A single tyrosine stands out in this binding site: it sits on a helix of the target, and side chains from two binder helices gather around it. The target is a NifB/NifX family molybdenum-iron cluster-binding protein from unclassified Theionarchaea, or possibly one domain of it, and the binder is a 64-residue minibinder. Every structure and every statement about binding here comes from computational prediction, not from measurement.

Target sequence: MKIGIPATGETLEAVIDPRFGRCKFFVIVDTDTMEVRAVSNSGGKAGEGAGIQAAQTLANEDVQAVIGANFGPNAFMTLKYANIKVYNGEGTVLQVIEQFKKGELQEMKGSNVPKKAGQFTR

Starting binder sequence: NNEVEDTPEVRREREAFKKAFREKLEKDGVFDLTDGEFEQIMRYVFNALLKRYGPEGMFVIRNQ

Structure prediction before any mutation:
Amino acid sequence: MKIGIPATGETLEAVIDPRFGRCKFFVIVDTDTMEVRAVSNSGGKAGEGAGIQAAQTLANEDVQAVIGANFGPNAFMTLKYANIKVYNGEGTVLQVIEQFKKGELQEMKGSNVPKKAGQFTR
Amino acid sequence: NNEVEDTPEVRREREAFKKAFREKLEKDGVFDLTDGEFEQIMRYVFNALLKRYGPEGMFVIRNQ
């Protein structure tokens, strides 16, 4: 199964980027072979639609699931309707892959970032 | 340019998918998309499903 992980770098040692749509890289791991590769997130500079473009990038890589910390509503919706399962995870790429293989991660049923999150006055 | 080739057949399938996808979002309670967001999400989802399942497989999935 190919898993996409938003990451700060290109290897299993990279830390998960907390934002799906604005990460620098997706690390893609095939859990059957343990092959690892990375792709740049070309949509990470986009103002609007960054999460949607990120989801397209993973769909183009034949990813079946994503593990990440936070997903905006448009990103989550795109992944969901593209039939890509979404799991919550934190730490390094290696840590969340090991947890996923053990069945320790929870599948998300909805976005965990409000669409209006950038409008907080803080 | 990694999009699916835009043949007349693909355009017809995309229009059918667009109608079904709008109904699906309404049924799921999704009301806060702009026209631009809807179009962008719809196109990315359509292309992803078409690539994974092909035109014939897309027909089955669209009707679910």

The tyrosine is target Y81. In the starting model, F21, K24 and L25 of binder helix 1 lie against it, D28 hydrogen-bonds to it, and V45 meets it from helix 2. The loop between these helices covers target M77. Helix 2 runs across the site, from target K115 and I52 at one end to A82 and N83 at the other. Each step makes one substitution in the current lead, the best design up to that point, and is judged against it.

## Step 1: N2→L

N2→L, in the binder's N-terminal loop, is predicted to strengthen binding. The asparagine only grazes target N60, whereas the leucine rests against Q56 and N60 and forms backbone hydrogen bonds with them. The far end of the binder also engages, with I61 and Q64 reaching target Y81, so the gain may come from how both ends settle. L2 is carried forward.

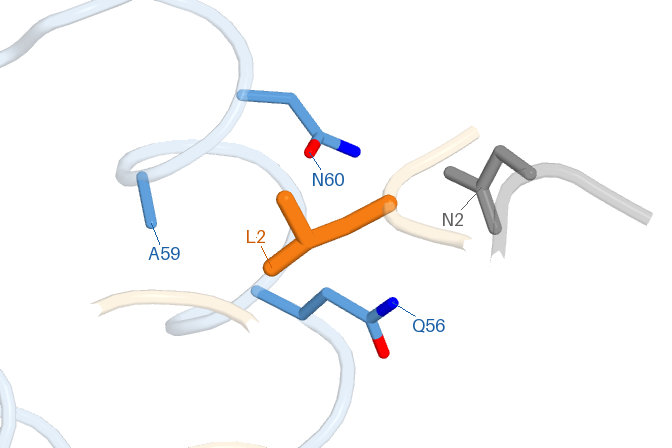
N2→L beside target Q56, A59 and N60, with the old binder laid onto the new pose, the old side chain gray, the new one orange and target residues blue. Throughout, dashed lines are the polar contacts of just the one model drawn; only those that persist from model to model count as bonds in the text.

## Step 2: K51→Y

K51→Y, late in binder helix 2, is predicted to destabilize the complex severely. The lysine has only a glancing contact with target N60, yet with tyrosine the binder has no reliable placement. A rigid aromatic ring may fit poorly at this polar edge, though there are no new contacts to check that against. The lead keeps K51.

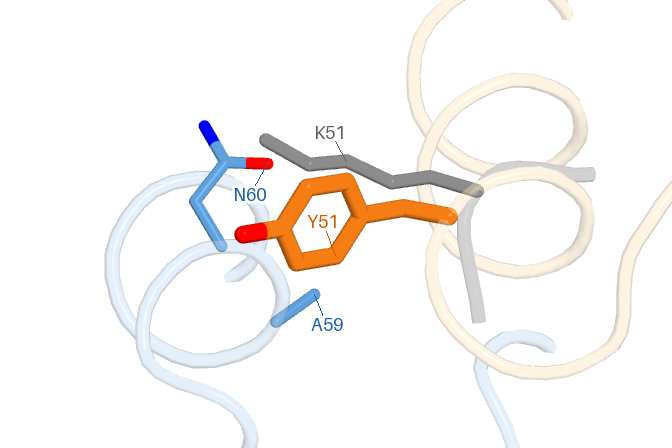
K51→Y with target A59 and N60.

## Step 3: Y44→V

With Y44→V, in the middle of helix 2, the binder is predicted to bind worse. The tyrosine spans target I52, Q53 and Q56, while the shorter valine touches Q56 and T78. Binder L33 also leaves target M77, and binder Q64 loses its hydrogen bond to the Y81 backbone. New contacts, from binder D28 to target M77 and binder K51 to target D62, apparently do not compensate. The current lead is unchanged.

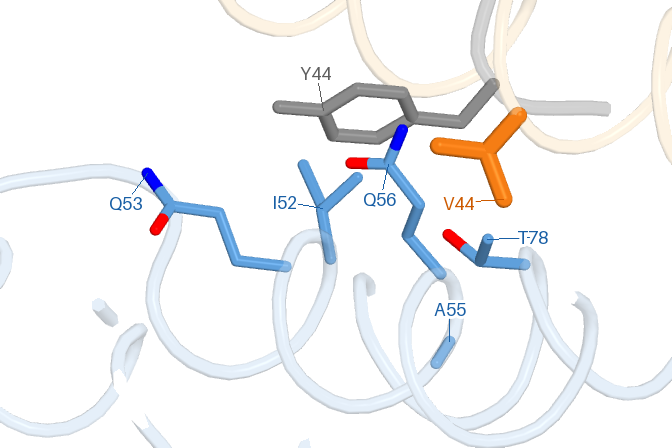
Y44→V among target I52, Q53, A55, Q56 and T78.

## Step 4: K51→R

The predicted effect of K51→R is neutral. Arginine lies more fully against target N60 than lysine does, to no evident benefit. Taken with the tyrosine result, this suggests that a long, flexible, positively charged side chain suits this part of helix 2 better than a ring. K51 stays.

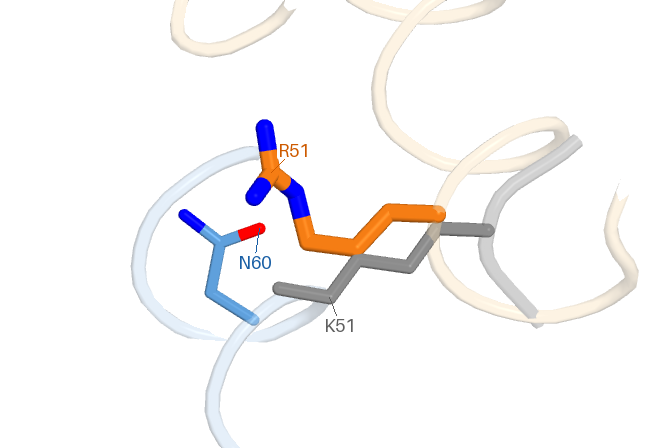
K51→R next to target N60.

## Step 5: K24→I

K24→I, in binder helix 1, is predicted to weaken binding sharply. The lysine lies against target Y81, and the isoleucine variant cannot be placed on the target with confidence. Lysine can lay its long hydrocarbon stem along an aromatic ring while keeping its charge in water, which the shorter, β-branched isoleucine probably cannot reproduce. The substitution is dropped.

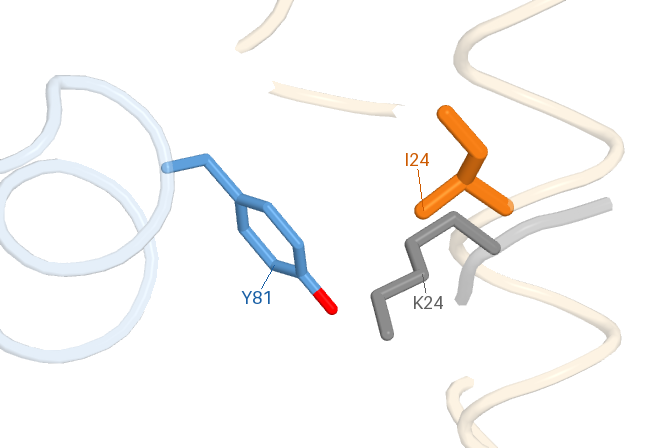
K24→I and target Y81.

## Step 6: R62→L

R62→L, in binder helix 3, is predicted to stabilize the complex. The arginine has no lasting contact with the target, and the leucine merely brushes Y81. Nearby, binder I61 moves from target Y81 to N83, and binder Q64 gains a hydrogen bond to N83. Binder D28 loses a salt bridge to target K80, and binder R52 a hydrogen bond to the N83 backbone. The benefit seems indirect, perhaps a reseating of the binder's C-terminal end. L62 joins L2 in the current lead.

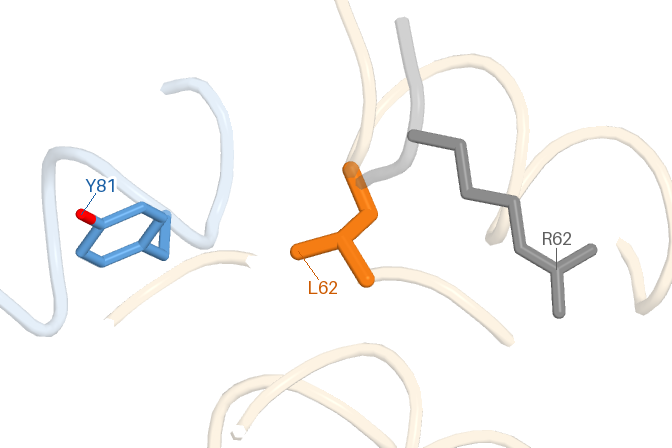
R62→L near target Y81, with the old binder laid onto the new pose.

## Step 7: I41→L

The predicted effect of I41→L, in binder helix 2, is negative. Isoleucine sits among target I52, N74 and T78; leucine keeps T78 but trades the others for M77. Binder V45 also comes off T78, although binder R52 gains a hydrogen bond to the backbone of target A82. The two side chains are isomers, so the position of the branch probably matters more here than hydrophobicity. I41 is retained.

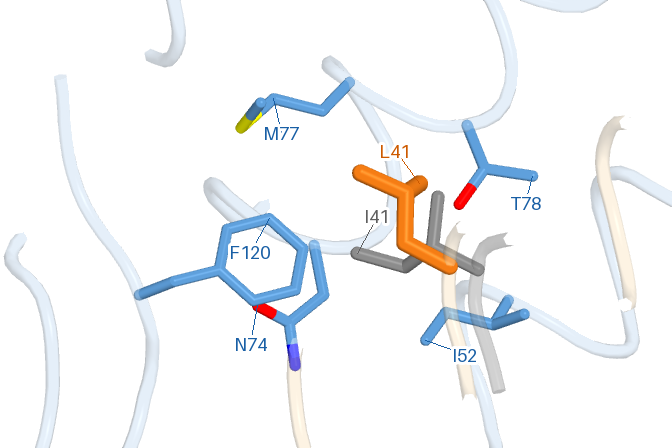
I41→L among target I52, N74, M77, T78 and F120.

## Step 8: D28→Y

With D28→Y, near the end of helix 1, the binder is predicted to bind far worse. The aspartate hydrogen-bonds to target Y81, and the variant yields no trustworthy bound arrangement. A compact carboxylate is a good acceptor for a tyrosine hydroxyl, and a bulky ring in its place may both remove that bond and crowd Y81. The lead keeps D28.

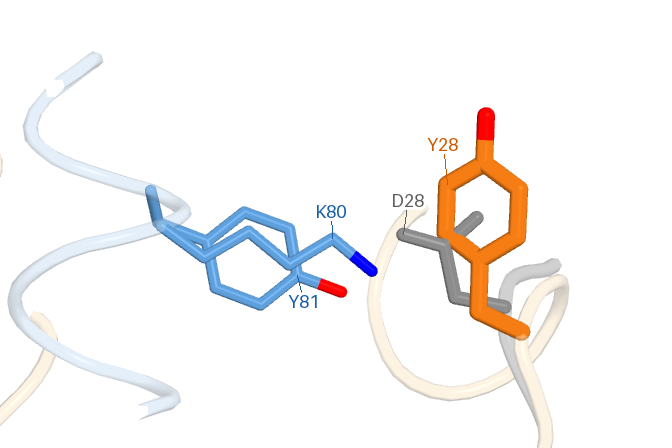
D28→Y by target K80 and Y81, with the variant laid onto the earlier design's pose.

## Step 9: I61→P

I61→P, in binder helix 3, is predicted to destabilize the complex greatly. The isoleucine leans on target N83, while the proline makes no stable contact, and the hydrogen bond from binder Q64 to N83 disappears too. Proline lacks an amide hydrogen and restricts the backbone, so it may distort this segment as well as removing a packing side chain. I61 stays.

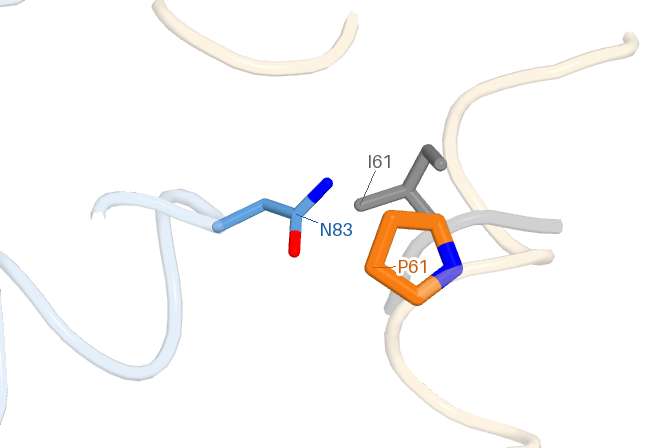
I61→P beside target N83.

## Step 10: Y44→V

Y44→V, now made in a lead carrying L62, is predicted to strengthen binding greatly. The tyrosine again touches target I52, Q53 and Q56. This time the valine holds I52 along with Q56 and T78, and the losses elsewhere seen in step 3 do not recur. A small branched side chain seems able to bridge the two target helices when the rest of the binder is suitably seated. The two backgrounds differ only by R62→L, though the contacts do not show how its influence reaches position 44. V44 is carried forward.

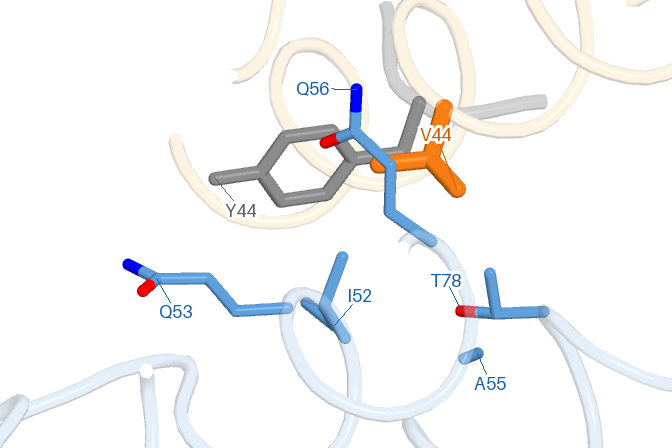
Y44→V with target I52, Q53, A55, Q56 and T78.

## Step 11: I41→V

I41→V is predicted to leave binding about the same. The valine keeps target I52 and T78 and exchanges N74 for M77. Unlike leucine, it shares isoleucine's β-branch and stays on I52, which may be why it is tolerated, although leucine was tried in an earlier lead. The current lead keeps I41.

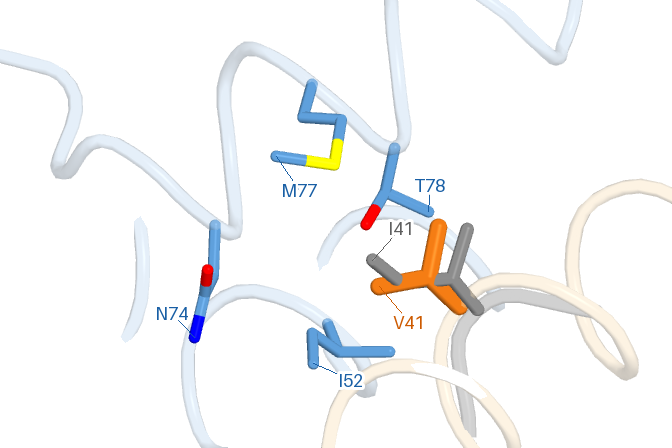
I41→V among target I52, N74, M77 and T78.

## Step 12: D35→V

At the start of binder helix 2, D35→V has a neutral predicted effect. Neither side chain makes a persistent contact with the target, so the added hydrophobic surface presumably has nothing to bury itself against. The substitution is not kept.

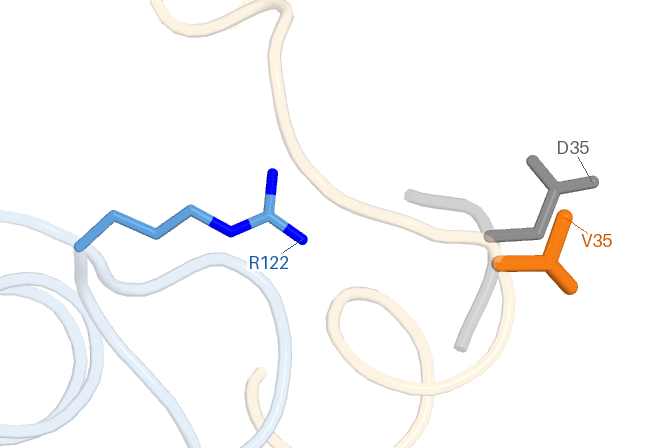
D35→V and target R122.

## Step 13: E37→F

With E37→F, early in helix 2, the binder is predicted to bind about as well as before. The glutamate hydrogen-bonds to target N74 and forms a salt bridge with K115. Phenylalanine gives up both and instead lies against target E48, I52, N74 and F120. Polar pairing and aromatic packing appear to be an even trade here. E37 remains.

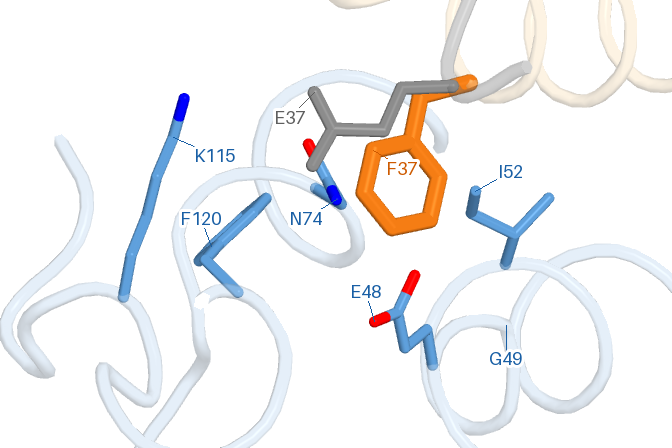
E37→F amid target E48, I52, N74, K115 and F120.

## Step 14: D35→Y

D35→Y is predicted neither to stabilize nor to destabilize the complex appreciably. Even the long tyrosine finds no steady partner on the target. This agrees with the valine result and suggests that binder position 35 lies outside the working interface. The lead keeps D35.

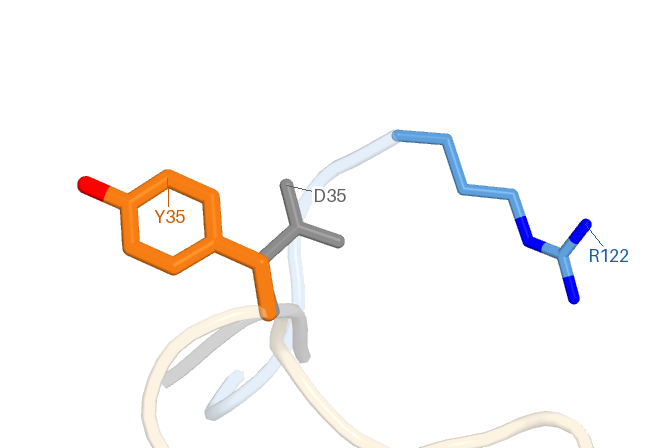
D35→Y and target R122.

## Step 15: A48→P

The predicted effect of A48→P, within binder helix 2, is strongly negative. The alanine lightly touches target A59 and A82; the proline loses that touch, and the binder shifts on the target. Binder D32, L33 and E37 lose their respective contacts with target K115, M77 and N74, while binder D28, V30 and F31 settle on M77, N74 and P73. Proline probably disrupts the helix that carries much of the interface. A48 stays.

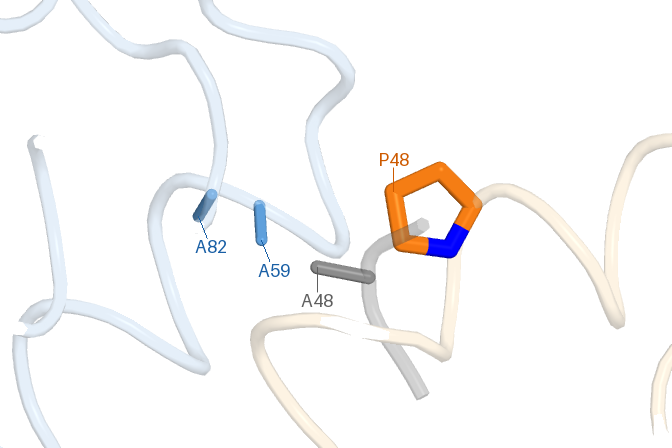
A48→P with target A59 and A82.

## Step 16: Q40→R

Q40→R, in binder helix 2, leaves predicted binding essentially unchanged. Both residues rest on target I52, probably through their hydrocarbon stems, and the new positive charge picks up no salt bridge. The current lead retains Q40.

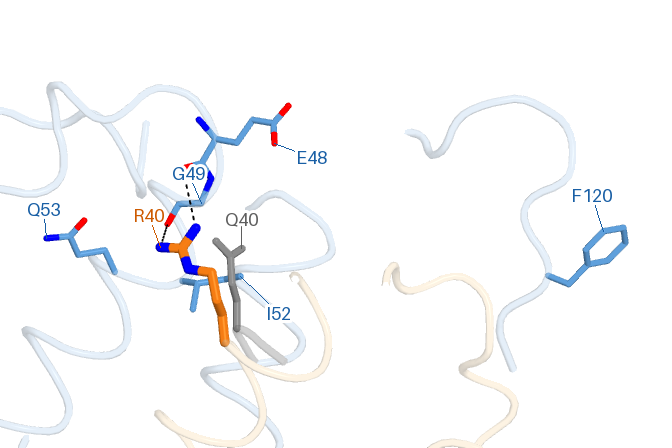
Q40→R near target E48, G49, I52, Q53 and F120.

## Step 17: L25→V

The predicted effect of L25→V, in binder helix 1, is neutral. Valine preserves the leucine's contact with target Y81 and adds M77, which binder I41 now touches as well. Either aliphatic residue seems adequate to cover Y81, and the extra contacts bring no clear advantage. L25 is kept.

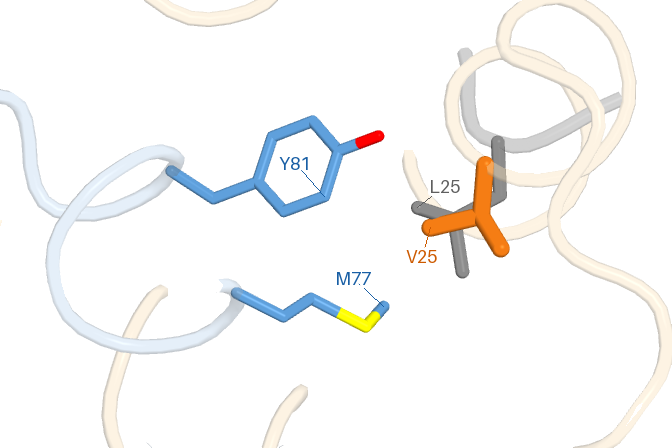
L25→V beside target M77 and Y81.

## Step 18: L2→A

With L2→A, in the N-terminal loop, the binder is predicted to bind much as the lead does. The leucine touches target Q56, while alanine has no lasting contact. Leucine's packing therefore seems dispensable in this lead. The gain in step 1 may have owed more to removing the asparagine, or later substitutions may have made the contact redundant. L2 stays.

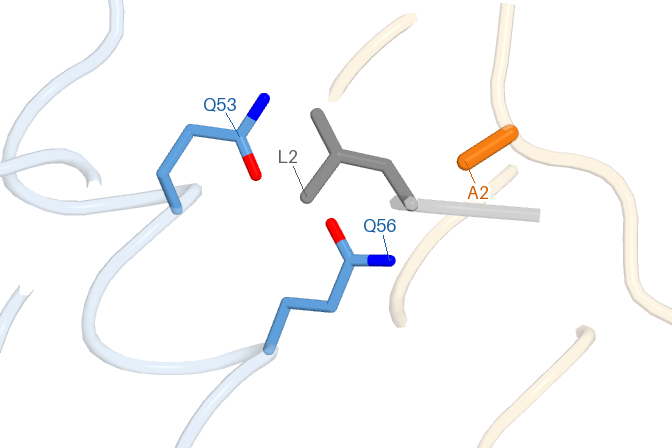
L2→A with target Q53 and Q56.

## Step 19: T34→S

T34→S, in the binder loop leading into helix 2, is predicted to make no real difference to binding. Neither residue engages the target steadily, and serine keeps the hydroxyl while shedding only a methyl group. The lead retains T34.

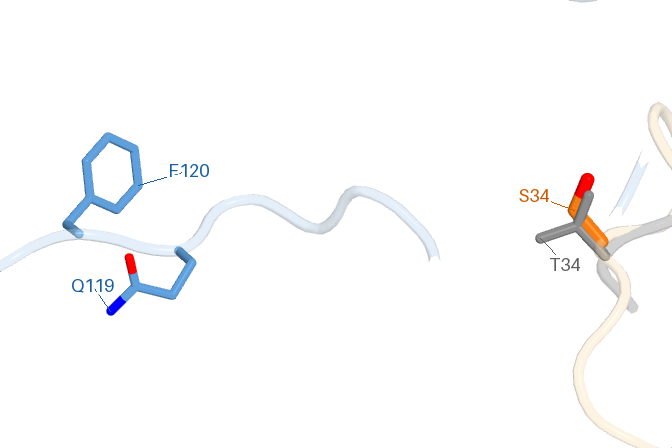
T34→S and target Q119 and F120.

## The resulting design

The best design of the series is the lead from step 10, which carries N2→L, Y44→V and R62→L. It is predicted to bind far better than the start, and its interface is modelled with confidence.

Final binder sequence: NLEVEDTPEVRREREAFKKAFREKLEKDGVFDLTDGEFEQIMRVVFNALLKRYGPEGMFVILNQ

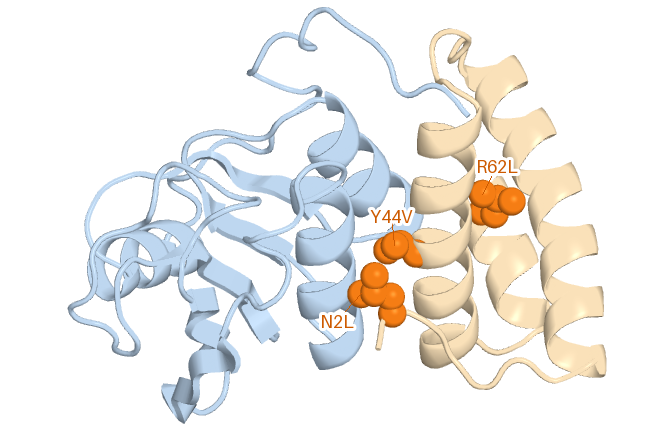
The whole final complex, with the target pale blue, the binder pale orange and the side chains that differ from the start as orange spheres.

## What this target wants

The predictions favor a binder that surrounds target Y81. Binder F21, L25 and V45 supply nonpolar surface, K24 a long flexible stem, and D28 a small hydrogen-bonding partner. Position 25 accepts valine as readily as leucine. In the adjoining loop, binder V30 and L33 cover target M77.

Along helix 2, the predictions favor compact β-branched side chains facing target I52 and T78: isoleucine or valine at position 41, and valine at 44. That valine is favored over tyrosine with L62 present and disfavored with R62, so the two belong together. Toward the C-terminus, binder Y53, I61 and Q64 meet target N83, with I61 providing nonpolar packing and the others hydrogen bonds.

The margins allow more choice. Binder position 37 takes glutamate or phenylalanine, 40 glutamine or arginine, 51 lysine or arginine, and 2 leucine or alanine, while the substitutions tried at 34 and 35 change little. The predictions argue against leucine at 41, and much more strongly against isoleucine at 24, tyrosine at 28 or 51, and proline at the helical positions 48 and 61.